Client: The target is the flagellar and swarming motility protein from an unclassified Yonginvirus: MSKQLFEVSEENGTKHSINAAHVVAVVDNGDKGSAIVFGFGGSLNVKESYRSVRGYVKKGLAVAGDTDAE

The starting antibody Fv, numbered sequentially along its heavy (HC) and light (LC) chains, is: VH: QVQLVQSGAEVRKPGASVTVSCKTSGYTFTYGLVVWVRQAPGQGLEWMGVIDPYDGNPYFAQKFKGRVTLTRDTSTSTVFMELSSLRSDDTAIYYCARLSFEFRGGTLVQRLEFWGQGTLVTVSS VL: DIVMTQSPLSLPVTPGEAASISCRSSQSLLDSSGKYLIDWYLQKPGQSPQLLIYLVSNRATGVPHRFSGSGSGTEFTLKISRVEAEDVGVYYCMQNLNQSTFGQGTKVEIK

Co-folded model of the target and the binder:
Amino acid sequence: MSKQLFEVSEENGTKHSINAAHVVAVVDNGDKGSAIVFGFGGSLNVKESYRSVRGYVKKGLAVAGDTDAE
Amino acid sequence: QVQLVQSGAEVRKPGASVTVSCKTSGYTFTYGLVVWVRQAPGQGLEWMGVIDPYDGNPYFAQKFKGRVTLTRDTSTSTVFMELSSLRSDDTAIYYCARLSFEFRGGTLVQRLEFWGQGTLVTVSS
Amino acid sequence: DIVMTQSPLSLPVTPGEAASISCRSSQSLLDSSGKYLIDWYLQKPGQSPQLLIYLVSNRATGVPHRFSGSGSGTEFTLKISRVEAEDVGVYYCMQNLNQSTFGQGTKVEIK
């Protein structure tokens, strides 16, 4: 598995494996979770909180950052 | 009073680089993405890339990967687009635009409502 | 690559006449949230593009009600019920599903 991947779920339980490098923004949806905005376009509403998803993205980018830190 | 004010027109020779700045005001700089779009003379609009000013994370259209660099300076609320290895077909007006987000009825709405005035870049021998 | 094809490319109109611009995508613009990711822009002569309609049919702030959008799947339409002189310019559709791309533009002119 790529270390850049993290798992999130839609409210209906559908699971997604997300590449942190494809995330360009995370938008807070309060107690309904958050939305992930993709650099290639579109978005995904997820039940995970803004804080959790930001943490997942930061962790995934830290692995990519080791690669990009050349 | 959201405003995006771009730097002035540029003239370059083929093979050079150019940087266009986009100074923002009237909103919190780190809220909302900045998109870059260009328009060659007499032609349509072409999406180039996007940057999140919060962390400086960019995403590029495939056509421009390797030639476009997007950066920002939070102290001046300014985004920068650098295009390298210029060719004559890079002659265009370059626009910055703010992508804003809003939840409406549980749906994330994305809008490019605010545009800079455009910056003409001319690439000629 | 999602190709956006507009028709007509040139649309001369008489003031007060209705106008219709179509946009066809090379694949469905439906996202996972059940929305079609297509917007419409107007670029008036000498100006930057301005958002007109977002997500098929929603008017942007300050856009007159004579502008309306519709469509689904791969077929989308912008209508102007009564064209006014200020409506001249080039209209673009844009998809936002994958690597945002614009249609070629439709130039609306008063004849």
């Amino acid at each position: 598995m790529s270390k850049q991947l993290f798992e999130v779920s839609e409210e209906n339980g559908t699971k997604h494996s997300i590449n942190a490098a494809h995330v360009v923004a995370v938008v807070d949806n309060g107690d309904k979770g958050s939305a992930i905005v993709f650099g290639f376009g579109g978005s995904l509403n997820v039940k995970e909180s803004y804080r959790s998803v930001r943490g997942y993205v930061k962790k995934g980018l830290a692995v990519a950052g080791d690669t990009d830190a050349e | 009073q959201v405003q995006l004010v771009q730097s002035g027109a540029e003239v370059r020779k083929p093979g050079a680089s150019v940087t266009v700045s986009c100074k923002t005001s009237g909103y919190t700089f780190t809220y909302g993405l900045v998109v870059w779009v260009r328009q060659a003379p007499g032609q349509g609009l072409e999406w180039m890339g996007v940057i999140d000013p919060y962390d400086g994370n960019p995403y590029f259209a495939q056509k421009f990967k390797g030639r476009v660099t997007l950066t920002r300076d939070t102290s001046t609320s300014t985004v920068f687009m650098e295009l390298s290895s210029l060719r004559s077909d890079d002659t265009a007006i370059y626009y910055c635009a703010r992508l804003s987000f809003e939840f409406r009825g549980g749906t994330l709405v994305q809008r490019l409502e605010f545009w800079g005035q455009g910056t003409l870049v001319t690439v000629s021998s | 690559d999602i190709v956006m094809t507009q028709s007509p490319l040139s649309l001369p109109v008489t003031p007060g006449e209705a106008a219709s611009i179509s946009c066809r995508s090379s694949q469905s613009l439906l996202d996972s949230s059940g929305k079609y990711l297509i917007d419409w822009y107007l670029q008036k002569p000498g100006q930057s593009p301005q958002l007109l309609i977002y997500l098929v049919s929603n008017r942007a702030t300050g856009v007159p009600h004579r502008f309306s959008g519709s469509g689904s799947g791969t077929e989308f339409t912008l209508k102007i019920s009564r064209v006014e002189a200020e409506d001249v310019g080039v209209y673009y559709c844009m998809q936002n599903l994958n690597q945002s791309t614009f249609g070629q533009g439709t130039k609306v002119e008063i004849k």

Consultant: Every structure and effect here is a computer prediction, with no lab measurement behind it.

Client: HC Tyr54Gly/LC Asn98Ser would impair recognition of the target. True?

Consultant: Not true; predicted recognition stays steady, and the parent stands. HC Tyr54, in CDR-H2, lies against target Arg54 and hydrogen-bonds to it, while glycine makes no lasting contact, so that interaction seems dispensable. In CDR-L3, LC Ser98 brushes target Phe40, as asparagine does, and also Gly41.

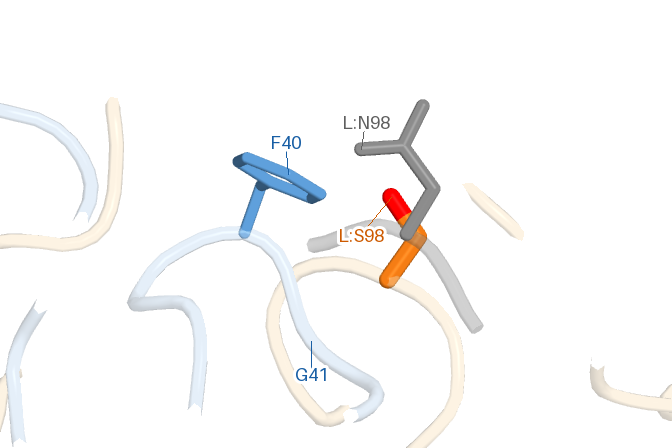
LC Asn98Ser, with the old side chain gray, the new one orange, and target Phe40 and Gly41 blue. Dashes in these pictures mark polar contacts in a single prediction; the description keeps to bonds found in a majority of the models.

Client: What does HC Asn57Ile/Gln110Leu do to affinity?

Consultant: Nothing meaningful in the prediction, so neither change is kept. HC 57 trades a hydrogen bond to the target's Val23 backbone for nonpolar contact with its Leu61. In CDR-H3, HC 110 goes from grazing target Val37, Gly42 and Ser43 to resting on Gly42. The added packing may offset the lost bond.

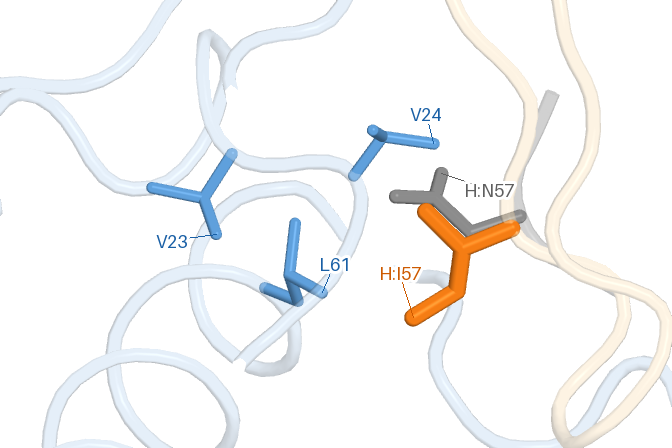
HC Asn57Ile beside target Val23, Val24 and Leu61.

Client: With LC Asn96Tyr, does the binder become less sticky?

Consultant: No, it is predicted to become stickier, and this variant is the new parent. Both residues make the same backbone-to-backbone hydrogen bond from CDR-L3 to target Gly42, so the contacts leave the gain unexplained.

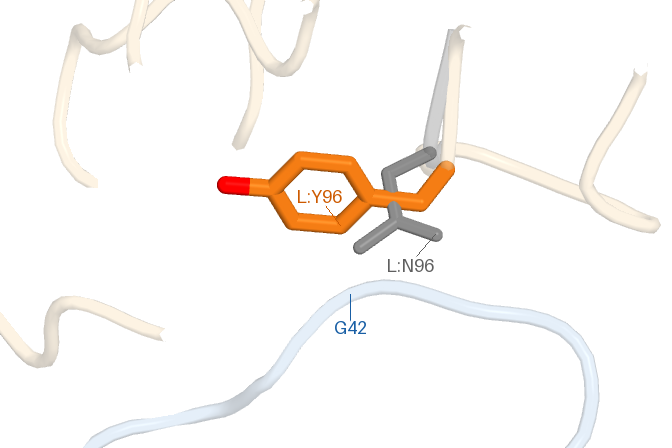
LC Asn96Tyr beside target Gly42.

Client: HC Phe103Ile/LC Ser100Gly would impair recognition. True?

Consultant: True, predicted recognition suffers, and the parent stays. HC Phe103, in CDR-H3, covers target Val27, Asn29 and Ala35, while LC Ser100 only skims target Phe40. The variant cannot be placed reliably, so its contacts are unknown. Losing the ring or loosening CDR-L3 with glycine could be responsible.

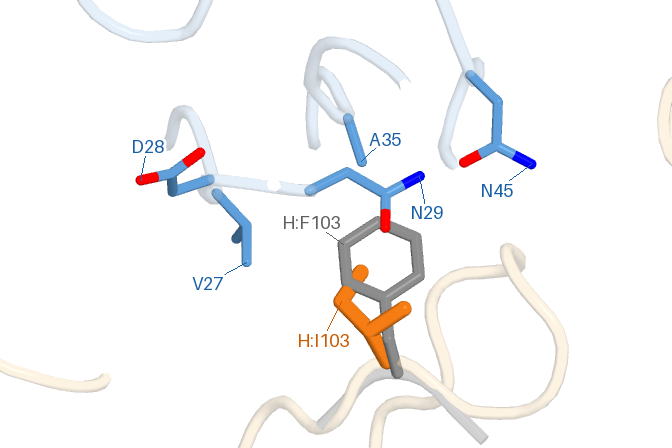
HC Phe103Ile near target Val27, Asn29 and Ala35.

Client: How does HC Phe103Trp/LC Asn98Gly affect affinity?

Consultant: It raises predicted affinity, and both changes carry forward. Tryptophan keeps phenylalanine's contacts, reaches target Asn45 and hydrogen-bonds to the target's Asp28 backbone, though HC Leu108 loses target Ala35. LC Gly98 only brushes target Phe40 and Gly41. A larger ring with an NH donor plausibly suits this strand surface, but the two changes are not tested separately.

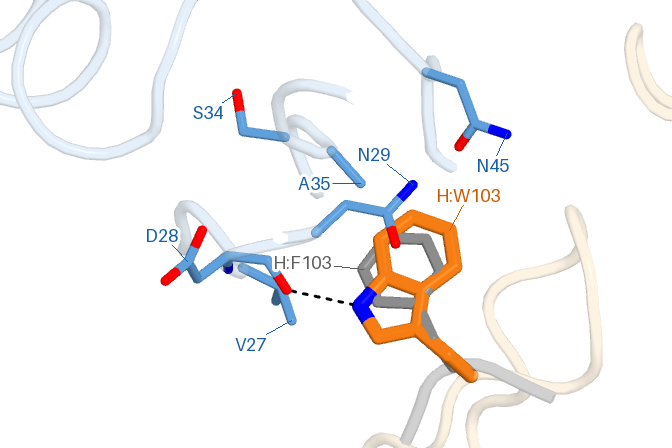
HC Phe103Trp with target Val27, Asp28, Asn29, Ala35 and Asn45.

Client: Is the HC Asp52Asn/LC Ser100Thr variant less sticky?

Consultant: No, it is modelled as stickier and becomes the parent. In CDR-H2, HC Asp52 hardly reaches target Val24, whereas asparagine bonds to its backbone, perhaps because an amide can donate a hydrogen bond and a carboxylate cannot. LC 100 goes from no stable contact to a light touch on target Phe40. Meanwhile, HC Tyr59 loses packing against target Val24, and HC Phe101 against target Ala25. Either change could supply the gain.

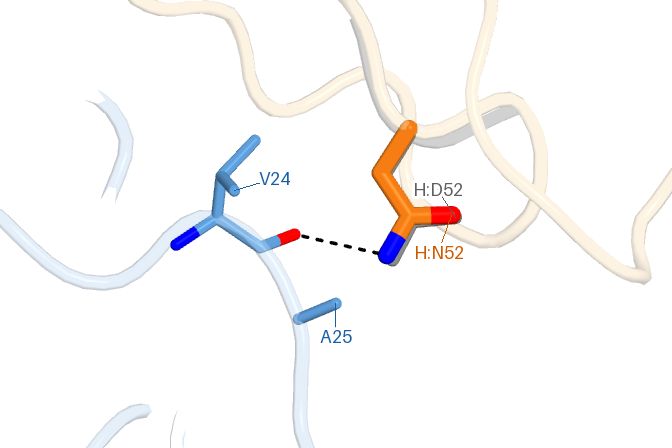
HC Asp52Asn beside target Val24 and Ala25.

Client: HC Leu108Tyr would impair recognition. True?

Consultant: True, predicted recognition falls sharply, so leucine stays. Tyrosine retains this CDR-H3 position's contact with target Val27, adding Ala35 and a backbone hydrogen bond to Asn45. HC Val50 and LC Thr100 gain contacts too. However, HC Phe101 and Trp103 both lose target Val27, and HC Leu33 loses target Ala25. The bulkier ring probably displaces its neighbours, costing more than it adds.

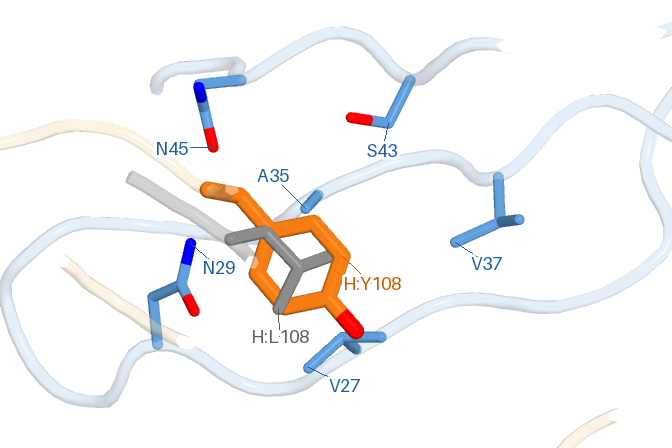
HC Leu108Tyr with target Val27, Ala35 and Asn45.

Client: What does HC Tyr59Asn do to affinity?

Consultant: It lowers computed affinity and is dropped. From CDR-H2, tyrosine spans target His22, Gly39 and Phe40, while the shorter asparagine holds only Gly39. HC Val50 gains target Gly39 and LC Thr100 gains a backbone bond to target Phe40, but these apparently cannot replace the ring.

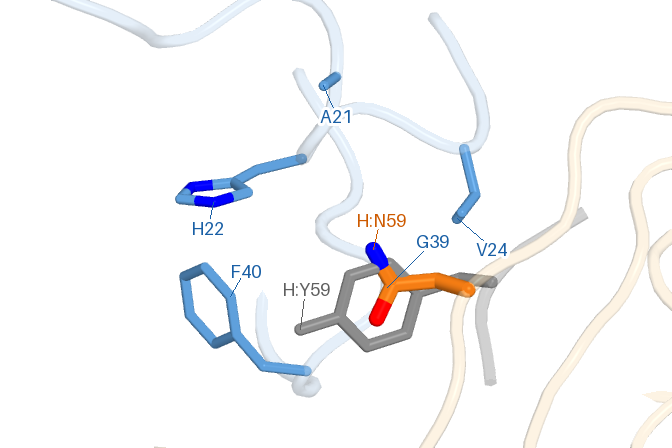
HC Tyr59Asn near target His22, Gly39 and Phe40.

Client: Does HC Tyr59Gln/Phe101Met make the binder less sticky?

Consultant: Yes, less sticky by prediction, so the parent remains. Glutamine bonds to the target's Ala21 backbone and touches its His22, Val24 and Gly39, but misses Phe40. In CDR-H3, methionine meets target Val27 and Val37 just as phenylalanine does. Losing the tyrosine is a likely cause, though methionine may contribute.

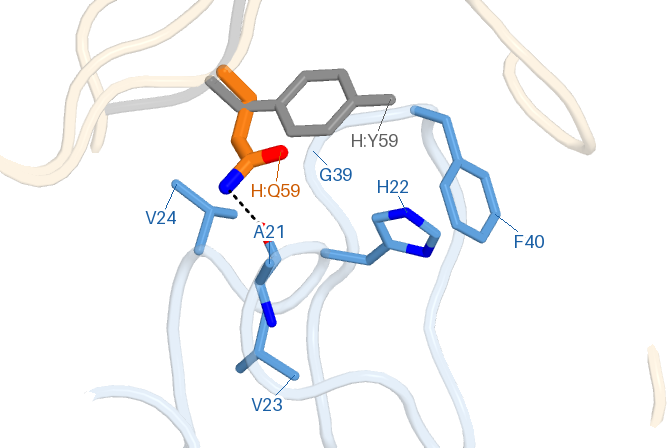
HC Tyr59Gln with target Ala21, His22, Val24, Gly39 and Phe40.

Client: HC Asn52His/Asn57Met would impair recognition. True?

Consultant: True, recognition is expected to weaken, and both asparagines stay. Their hydrogen bonds to the target backbone at Val24 and Val23 give way to packing, with histidine against target Val24 and Ala25 and methionine against target Leu61. This stretch of backbone seems to need a polar partner. The earlier variant with HC Ile57 holds steady, which points tentatively to HC 52, or to losing both bonds together.

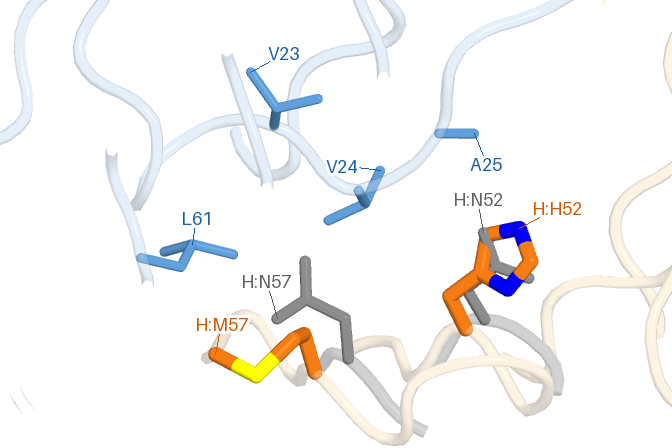
HC Asn52His/Asn57Met with target Val23, Val24, Ala25 and Leu61.

Client: What happens to affinity with HC Leu33Asn/LC Leu97Ile?

Consultant: Predicted affinity drops steeply, and neither change is kept. In the parent, HC Leu33 of CDR-H1 sits against target Val24 and Ala25, and LC Leu97 grazes target Gly41 and Gly42. The variant has no trustworthy binding arrangement. A polar amide may suit that nonpolar patch poorly, but this is conjecture, and the LC change may matter too.

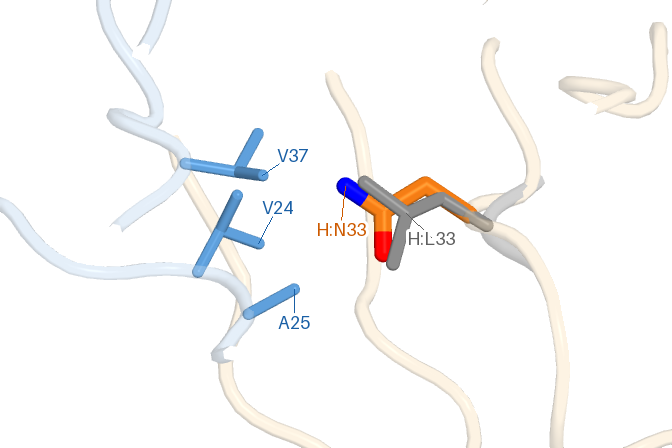
HC Leu33Asn, overlaid on the parent's pose, near target Val24, Ala25 and Val37.

Client: With HC Leu33Val/LC Leu97Gly, is the binder less sticky?

Consultant: No, it is predicted to be about equally sticky, and the parent stands. Valine only skims target Val24 and Ala25, and glycine skims target Phe40 and Gly41. HC Val50 and Asn52 now press against target Val24, and HC Asn57 against target Leu61, possibly compensating. Close packing at HC 33 therefore looks optional, at least with a nonpolar residue there.

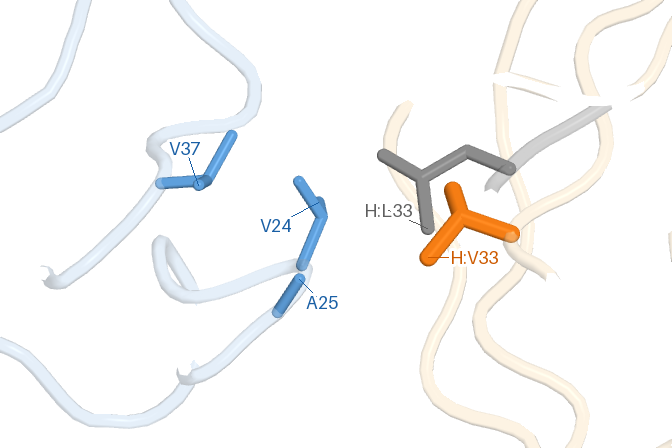
HC Leu33Val near target Val24, Ala25 and Val37.

Client: HC Tyr59Leu would impair recognition. True?

Consultant: True, modelled recognition declines, so tyrosine stays. Leucine keeps target His22 and Gly39 and adds Val24, but loses Phe40, as asparagine and glutamine do. Being hydrophobic seems insufficient here; what probably counts is an aromatic ring that reaches the target's own.

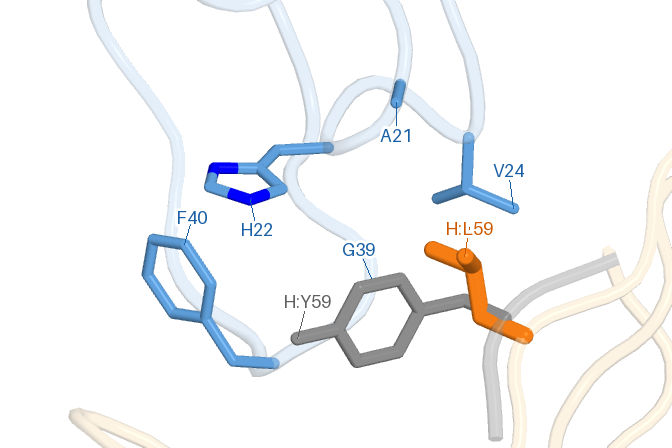
HC Tyr59Leu with target His22, Val24, Gly39 and Phe40.

Client: What does HC Asn52Val/LC Tyr96Thr do to affinity?

Consultant: It lowers predicted affinity, and the parent is retained. Valine touches target Val24, but its side chain cannot hydrogen-bond. HC Asn57 also loses its bond to target Val23, although HC Phe101 regains target Ala25. LC Thr96 preserves the backbone bond to target Gly42. The missing CDR-H2 bonds may explain the decline, but so may removing the beneficial LC tyrosine.

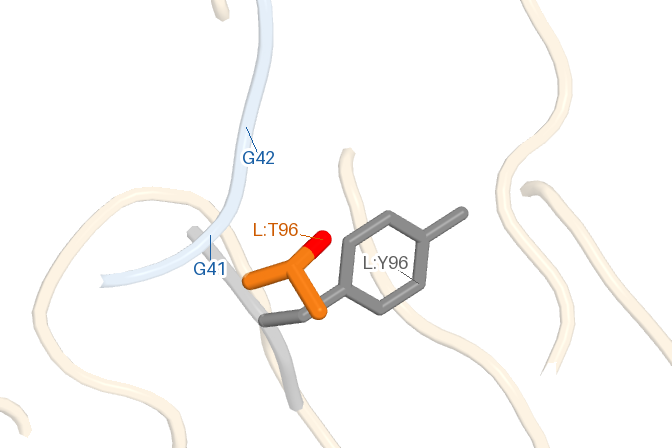
LC Tyr96Thr beside target Gly41 and Gly42.

Client: Does the binder become less sticky with HC Phe101Leu?

Consultant: No, it is predicted to be stickier, and the change is kept. Leucine holds target Val37 but gives up Val27, and HC Leu33 loses its packing against target Val24 and Ala25. In exchange, HC Val50 meets target Gly39, and HC Gln110 settles against target Gly42 and bonds to its backbone. The smaller side chain may let the binder sit closer to that part of the target.

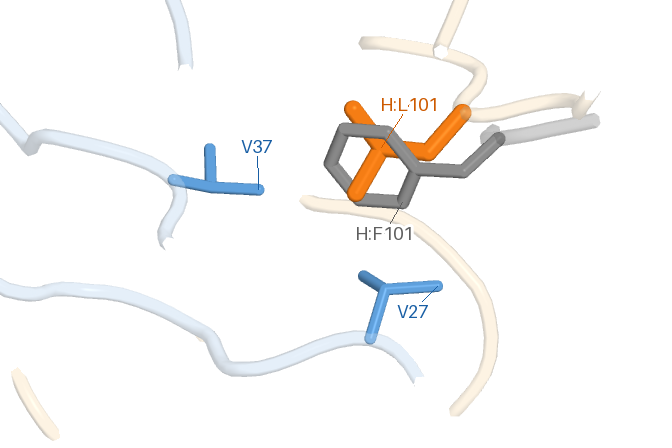
HC Phe101Leu with target Val27 and Val37.

Client: Which design is best overall?

Consultant: The one carrying HC Asp52Asn/Phe101Leu/Phe103Trp and LC Asn96Tyr/Asn98Gly/Ser100Thr. It is predicted to bind far better than the start, with a confidently modelled interface. Its sequence is: VH: QVQLVQSGAEVRKPGASVTVSCKTSGYTFTYGLVVWVRQAPGQGLEWMGVINPYDGNPYFAQKFKGRVTLTRDTSTSTVFMELSSLRSDDTAIYYCARLSLEWRGGTLVQRLEFWGQGTLVTVSS VL: DIVMTQSPLSLPVTPGEAASISCRSSQSLLDSSGKYLIDWYLQKPGQSPQLLIYLVSNRATGVPHRFSGSGSGTEFTLKISRVEAEDVGVYYCMQYLGQTTFGQGTKVEIK

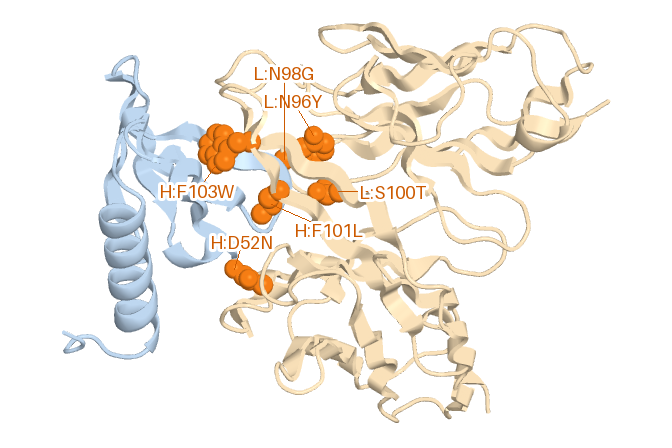
The whole final complex, with the target pale blue, the binder pale orange, and side chains that differ from the start as orange spheres.

Client: What does this target want from a binder?

Consultant: The predictions favor well-fitted nonpolar packing combined with hydrogen bonds to the target's backbone. In CDR-H3, that means tryptophan at HC 103 over target Val27 to Asn29 and Ala35, with leucines at HC 101 and 108 against target Val37 and Val27. In CDR-H2, they favor tyrosine at HC 59, reaching target Phe40, and small amides at HC 52 and 57 for the backbone of target Val24 and Val23, though HC 57 looks more tolerant.

Further hydrogen bonds join HC Gly106 to target Asn45, HC Gln110 and LC Tyr96 to target Gly42, and LC Thr100 to target Phe40. Tyrosine is preferred over asparagine at LC 96, although the bond there uses its backbone.

The predictions argue against a bulky tyrosine at HC 108 and against removing the ring at HC 59. Less certainly, because the evidence comes from paired changes, they also discourage a polar residue at HC 33, losing the aromatic at HC 103, and trading the hydrogen bond at HC 52 for packing alone.